The target was an aminopeptidase P family N-terminal domain-containing protein from an unclassified Mesorhizobium, possibly a single domain of it.

Target sequence: MANTQSSLAPGLPFSEAEYNRRWQAVLDRFQEFGVDAVISTFSRNHQYLTGHAASGSYARPYYLIIAPHVPRTNIVRLFDEWNVRTKSIPLKINTYHQFTEAGKVCAEVMRSLGLDRGRVGMELDLFGMTARDAMEL

Starting minibinder, 63 residues: MELVIFLPDDASEEEQDQAADLAADFIRNFDIPVTDPEIMMSSGKPDPEKAARVRDRLRRLLS

Modelled complex:
């Protein structure tokens, strides 16, 4: 299969098709719960969906926005931008400087995507948003 | 905007408290008004005790 070569960064462990399958599996759960989008905040889910988890503590938020008709979009600290861009699947990257700005930047991005008036899910624990769903494959 | 906090079905009391704390920090720094966040279990099965614990802590943190 001549087009099985990944167009992704060389260090990623899975094919583009596998990442697309993972994203679709999460999106399929949205319809089950009636949410329009999810904001994923934990590195394990970021690793699973994008191939890269920014080195982090809660003092350096990384928000991954998952919704059915928008680009794959994140919000990361400016310091982490290069690593995310070079080590992840393609993402529309948005940056902040100070951790106190992260929520404001996330809100601005959500407004720009038309997601500021819907029903939005948030993953907020050490197991990530539905760790079972992320692993169900 | 309506926010739903997804909590793992087996979340410990500590994990429930952490979920409330993280949601509160996010909501305080988020410029879009969030009306009465909902707590759901990740499986979709009701767990009124865990949901109430997270909701009550979250309300205290945001008040």
């Amino acid at each position: 299969m001549a087009n099985t070569q990944s167009s992704l960064a060389p260090g990623l462990p899975f094919s583009e098709a596998e990442y697309n399958r993972r994203w679709q599996a999460v999106l399929d759960r949205f319809q089950e719960f009636g949410v329009d989008a999810v904001i994923s905040t934990f590195s394990r889910n970021h690793q699973y969906l994008t191939g890269h988890a920014a080195s982090g503590s809660y003092a350096r938020p990384y928000y991954l926005i998952i919704a059915p008709h928008v680009p794959r979009t994140n919000i990361v600290r400016l310091f982490d931008e290069w690593n995310v861009r070079t080590k992840s699947i393609p993402l529309k990257i948005n940056t902040y400087h100070q951790f106190t700005e992260a929520g404001k930047v996330c809100a601005e991005v959500m407004r720009s995507l038309g997601l500021d008036r819907g029903r939005v899910g948030m993953e907020l624990d050490l197991f990530g948003m539905t760790a079972r769903d992320a692993m169900e494959l | 905007m309506e926010l739903v906090i997804f909590l793992p079905d087996d979340a410990s009391e500590e994990e429930q408290d952490q979920a409330a704390d993280l949601a509160a920090d996010f909501i305080r720094n988020f410029d879009i008004p969030v009306t009465d966040p909902e707590i759901m279990m990740s499986s979709g099965k009701p767990d009124p005790e865990k949901a109430a614990r997270v909701r009550d802590r979250l309300r205290r943190l945001l008040s």

All structures were computer-generated, and all effects on binding were predicted from them rather than measured.

The first variant carried N29Q in the binder's first helix, where Asn29 made a backbone hydrogen bond with target Lys104. The model predicted improved binding, and this variant became the incumbent. Gln29 kept that bond, packed against target Thr100 and Gly103, and hydrogen-bonded to the backbone of Ala102 and Gly103, although binder Leu3 lost contact with target Met122. The extra methylene probably let the amide reach backbone groups that asparagine could not.

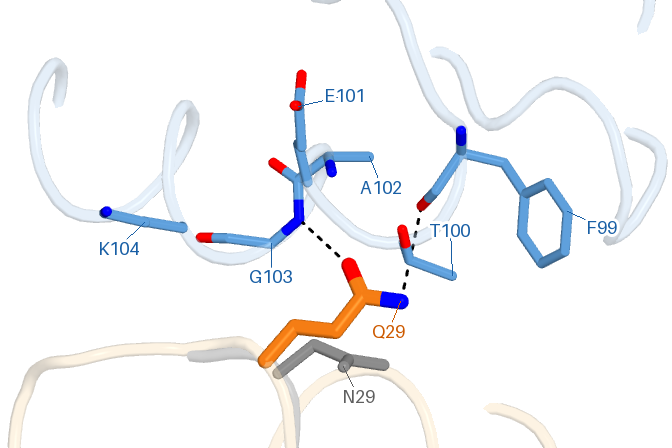
N29Q beside target Thr100 to Lys104, with the old side chain gray, the new one orange and target residues blue. In every panel, a dashed line is a polar contact in that particular model; the description keeps to bonds found in a majority of the models.

F6H was paired with E15L. In the binder's first strand, Phe6 lay against target Phe33 and Gly121 and shared a backbone hydrogen bond with Met122, while helical Glu15 grazed target Gly128. With both in place, the binder appeared in the model to fall far short of the incumbent. His6 kept the packing but lost the backbone bond, and Leu15 reached target Phe42. Binder Asp31 also lost its backbone hydrogen bond to target Arg111. Weaker strand pairing may have contributed, but neither mutation was tested alone.

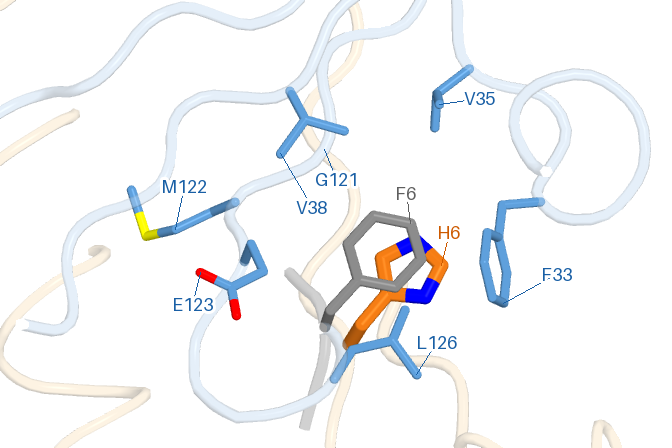
F6H among target Phe33, Val35, Gly121 and Met122.

M1E and L3F changed the binder's N-terminus, where Met1 rested on target Asp116 and Val120, and Leu3, in the first strand, on Val120. The double mutant was expected to bind much less avidly than the incumbent. Glu1 retained only Asp116, Phe3 moved to target Met122, and the binder's Asp31–Ile32 loop lost its hold on target Ala107 and Arg111. Placing a carboxylate beside Asp116 was plausibly unfavorable, though its effect could not be separated from that of the bulkier Phe3.

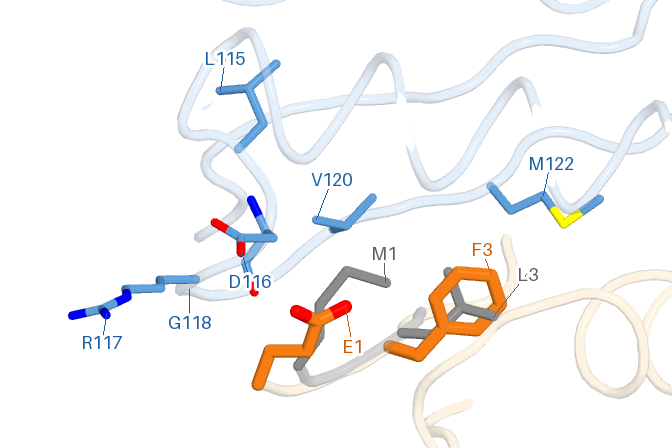
M1E and L3F near target Asp116, Val120 and Met122.

L3K put a positive charge in place of the leucine that touched target Val120. The computed result was severely impaired binding. The model could not place this binder reliably, so there were no new contacts to interpret. The cost of partly burying a charge against a nonpolar surface was one possible cause.

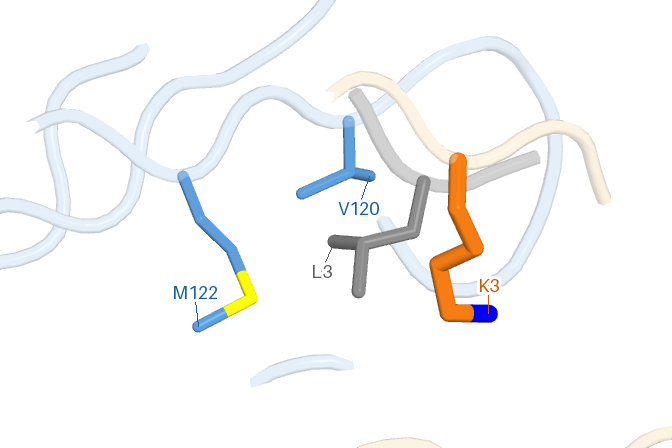
L3K with target Val120 and Met122.

L3Q exchanged the same leucine, next to target Val120, for a neutral amide. With it, the modelled binder underperformed the incumbent by a wide margin. Gln3 lay against target Met122, while binder Asp31 and Ile32 both let go of target Arg111. This suggested that polarity, even without charge, suited the site poorly.

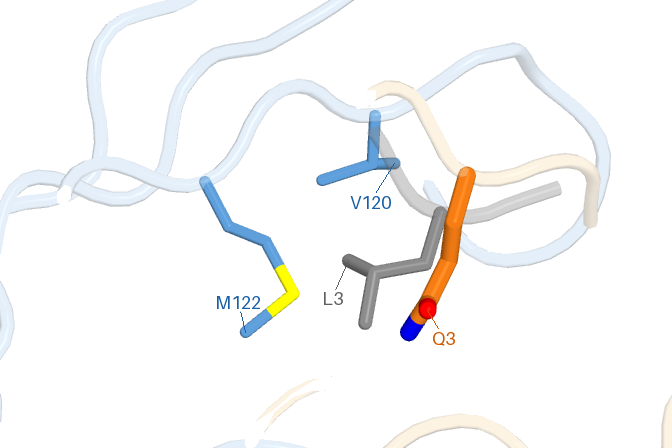
L3Q beside target Val120 and Met122.

F26L reduced a residue of the binder's first helix whose ring sat among target Tyr63, Gly103, Cys106 and Met122. The mutant was predicted to bind less avidly than the incumbent. Leu26 reached only Tyr63 and Met122. The salt bridge from binder Glu2 to target Arg119 also disappeared, as did the loop contacts with target Arg111. Leucine probably filled this hydrophobic pocket less completely than the ring had.

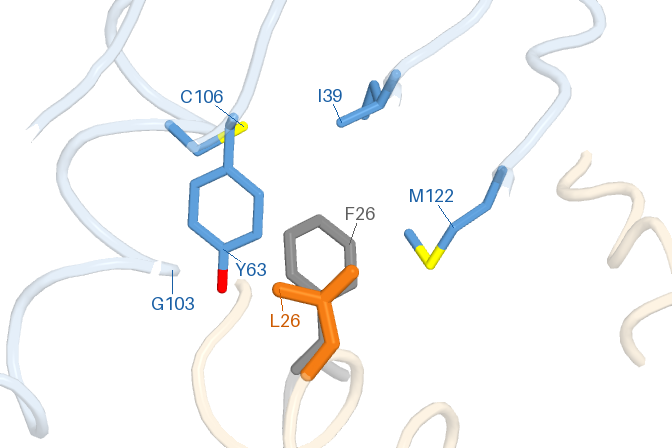
F26L among target Ile39, Tyr63, Gly103, Cys106 and Met122.

F6M and F26M replaced two binder rings: Phe6, on target Phe33 and Gly121, and Phe26, in the pocket by target Tyr63. The model indicated impaired binding. Met6 kept the old contacts and added packing with target Val38 and Met122, whereas Met26 gained target Ile39 but lost Gly103 and Cys106. Flexible chains may have been poor substitutes for rigid rings despite the new contacts, although the cost could not be assigned to either position.

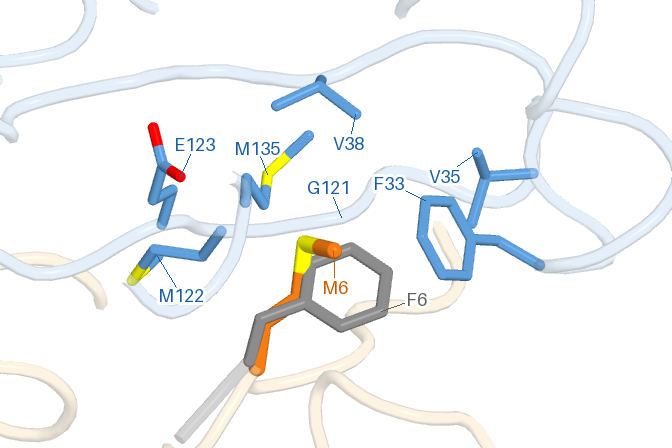
F6M near target Phe33, Val38, Gly121 and Met122.

M1N shortened the binder's first residue, which had touched target Asp116 and Val120, and made it polar. In the prediction, this binder trailed far behind the incumbent. Asn1 hydrogen-bonded to the Asp116 backbone but left Val120. Binder Phe30 gained packing, while Asp31 and Ile32 lost their contacts in the target's Ala107–Arg111 region. As with the variant containing Glu1, the pattern suggested that methionine's nonpolar length helped seat both the terminus and this loop.

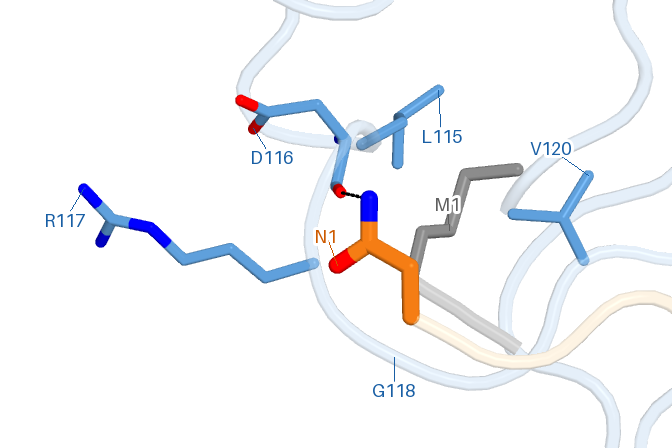
M1N beside target Leu115, Asp116 and Val120.

I32V trimmed one carbon from a binder loop residue nestled against target Ala107, Arg111 and Asp116. The mutant was expected to bind far more weakly than the incumbent. Val32 no longer reached Ala107 and only brushed the other two. Since both side chains were branched and nonpolar, lost reach was the likeliest explanation.

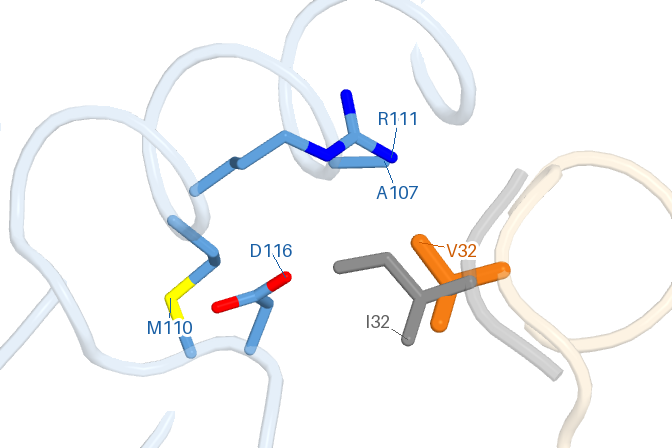
I32V among target Ala107, Met110, Arg111 and Asp116.

L3E introduced a negative charge where binder Leu3 met target Val120. The calculation returned greatly impaired binding. The binder shifted on the target, with Glu3 against target Met122 and the Asp31–Ile32 loop detached from target Ala107 and Arg111. Together with the lysine and glutamine results, this pointed to a need for a nonpolar side chain here.

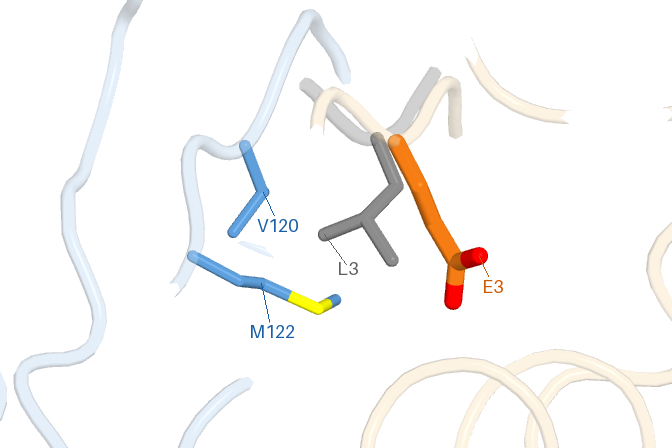
L3E next to target Val120 and Met122.

Q29H replaced the helical glutamine that touched target Thr100 and bonded to the backbone of Ala102, Gly103 and Lys104. With histidine there, the binder appeared far weaker than the incumbent in the model. It settled in a shifted position, and His29 leaned on Gly103 and Lys104 without those hydrogen bonds. Binder Phe26 also lost target Tyr63. The stiff ring probably could not reproduce the geometry of the flexible amide.

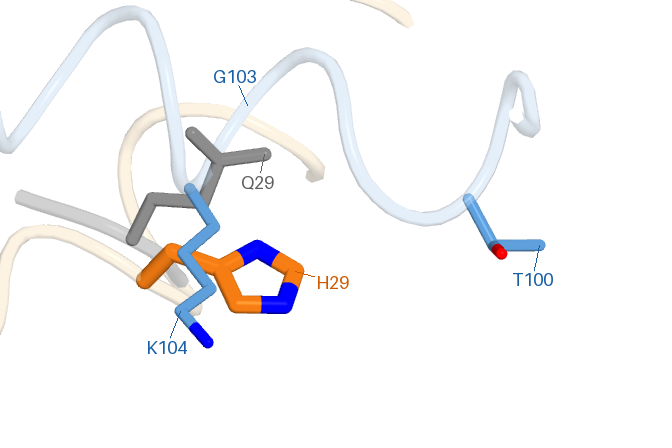
Q29H near target Thr100, Gly103 and Lys104, with the old binder laid onto the new pose.

E2Y altered the binder's first strand, where Glu2 formed a salt bridge with target Arg119 and backbone bonds with Gly118 and Val120. The mutant was predicted to bind much less tightly than the incumbent. Tyr2 preserved the backbone bonds and still lay against Arg119, but the salt bridge was gone, and binder Val4 lost contact with that arginine. Packing apparently could not replace the complementary charge.

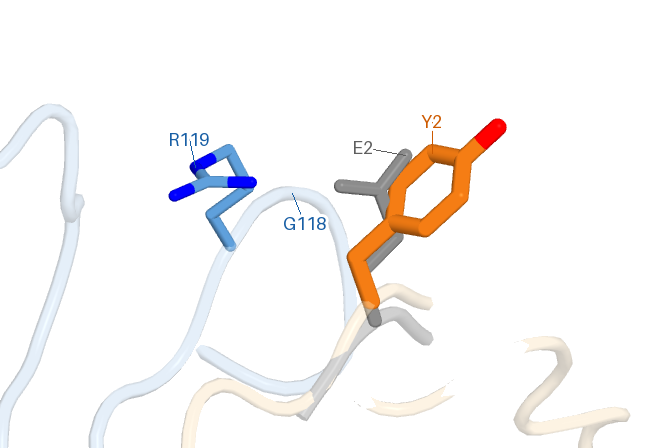
E2Y beside target Gly118 and Arg119.

I5D changed a residue in the same strand that rested on target Leu124. The model reported sharply impaired binding. Asp5 made only glancing contact with target Met122 and Leu124. Aspartate's charge beside nonpolar residues and its low preference for strands were both plausible causes.

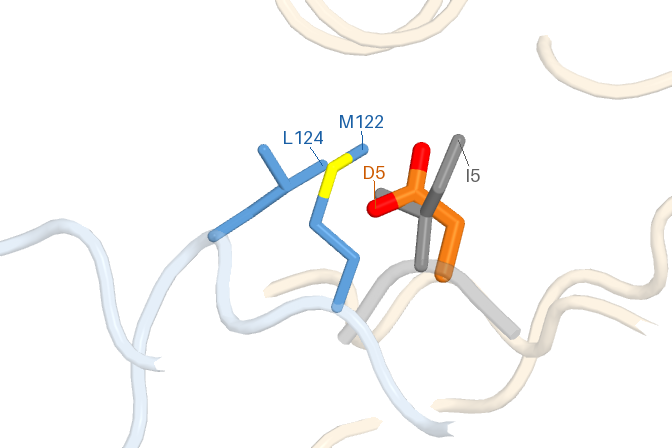
I5D with target Met122 and Leu124.

L3V came with E38Q. Binder Leu3 had touched target Val120, and Glu38, in the second strand, had formed a salt bridge with target Arg119. With both mutations, the binder was predicted to underperform the incumbent. Val3 met target Met122, while Gln38 found no lasting partner. Either the lost charge pair or the smaller side chain at position 3 could have been responsible.

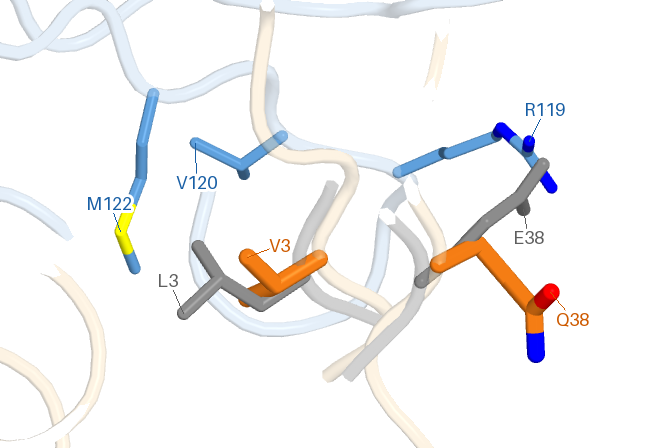
L3V and E38Q near target Arg119, Val120 and Met122.

L22I and F30M were tried together. Leu22, in the binder's first helix, skimmed target Leu124, and Phe30, in the following loop, contacted target Cys106, Ala107 and Met110. The mutant was expected to bind about as well as the incumbent and was not kept. Ile22 reached target Tyr58, Met30 held only Ala107, and binder Met40 lost target Phe33. Gains and losses may have cancelled, or both positions may simply have tolerated other nonpolar residues.

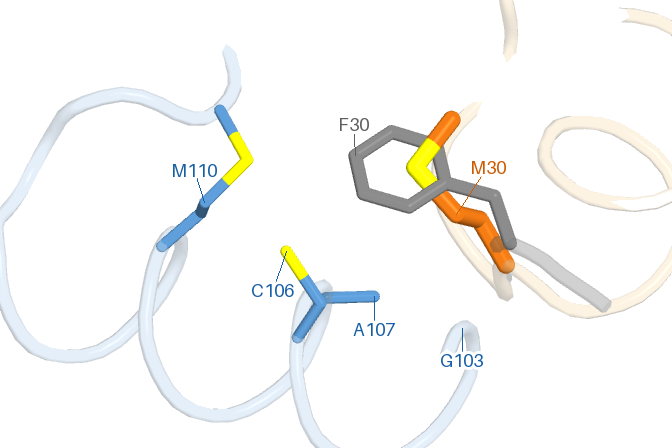
F30M among target Gly103, Cys106, Ala107 and Met110.

I5V and F30V made two binder side chains smaller: Ile5, on target Leu124, and Phe30, on target Cys106, Ala107 and Met110. The computed outcome was improved binding, and both mutations joined N29Q in the incumbent. Val5 only grazed target Met122, while Val30 fitted against target Tyr63, Gly103, Cys106 and Ala107. Binder Met1 gained a backbone bond with target Asp116, and Leu3 and Phe6 added packing, although Ile32 lost target Arg111. A compact residue at position 30 may have let the binder seat better, but neither mutation was isolated. The tolerance of Val5 suggested that Asp5 had suffered from more than lost contact.

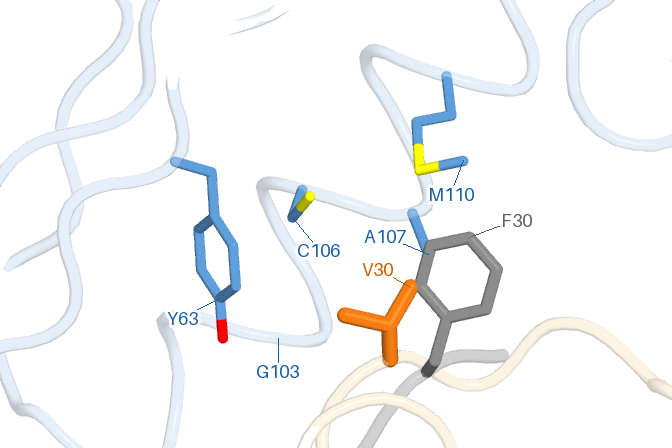
F30V among target Tyr63, Gly103, Cys106 and Ala107.

Q18F and E38Y added two rings to the binder. Helical Gln18 had lightly touched target Phe42 and Leu124, and Glu38 had paired with target Arg119. With these in place, the modelled binder fell short of the new incumbent. Phe18 packed against target Phe42, Leu124 and Met135, and Tyr38 lay on Arg119 without a salt bridge. Losing that charge pair was a plausible cause shared with the E38Q variant, though each carried a second mutation.

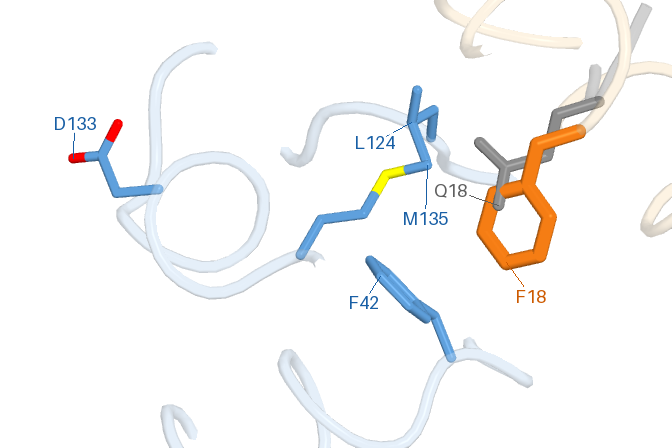
Q18F near target Phe42, Leu124 and Met135.

E15D and L22V shortened two residues of the binder's first helix. In the incumbent, Glu15 formed a salt bridge with target Arg132, and Leu22 contacted target Phe42 and Met122. The mutant was predicted to bind much as the incumbent did and was not carried forward. Asp15 kept the salt bridge and added target Leu124, which binder Pro8 lost, while Val22 retained only Phe42. Preserving charge at one site and nonpolar character at the other probably limited the effect.

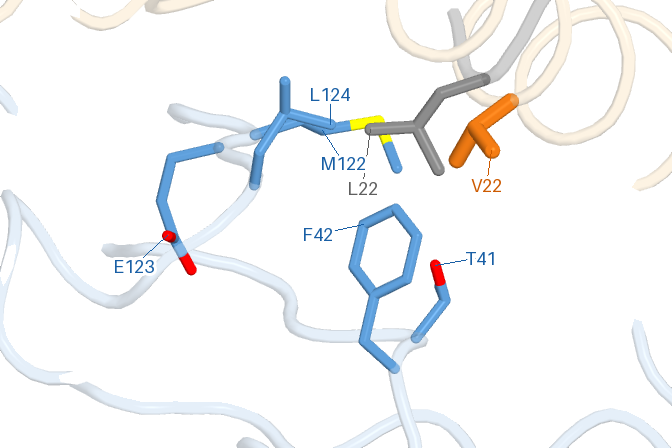
L22V beside target Phe42, Met122 and Leu124.

The best design overall carried I5V, N29Q and F30V, and was predicted to bind far better than the start, with a confidently modelled interface.

Final sequence: MELVVFLPDDASEEEQDQAADLAADFIRQVDIPVTDPEIMMSSGKPDPEKAARVRDRLRRLLS

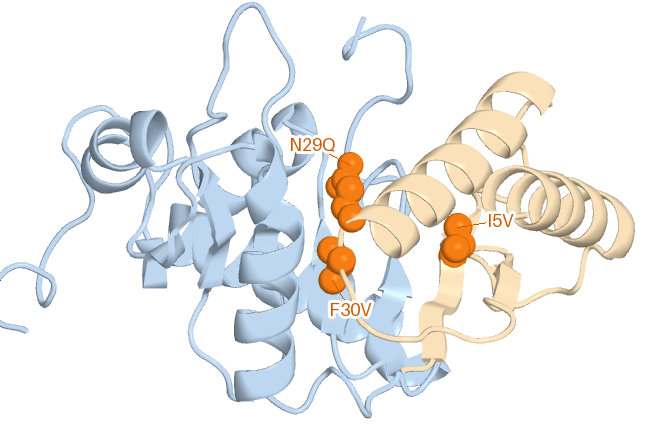
The final complex, with the target pale blue, the binder pale orange and the side chains from I5V, N29Q and F30V as orange spheres.

Taken together, the predictions favored a binder strand that paired with the backbone of target Gly118, Val120 and Met122 through positions 2, 4 and 6. Around it they preferred nonpolar side chains: methionine at 1, leucine at 3, valine or isoleucine at 5, and probably phenylalanine at 6. They also favored acidic residues facing the target's arginines, most clearly Glu2 and probably Glu38 at Arg119, with either glutamate or aspartate at 15 near Arg132.

Along the binder's helix and loop, the preferred set was an aromatic Phe26 by target Tyr63 and Met122, a flexible Gln29 amide (hydrogen-bonded to Tyr63 in the final model), a nonpolar residue at 30 that could be as small as valine, and the full reach of Ile32 toward target Ala107 and Asp116. The predictions argued against polar or charged residues at 1, 3 and 5, histidine at 29, smaller side chains at 26 and 32, and giving up the salt bridges to target Arg119.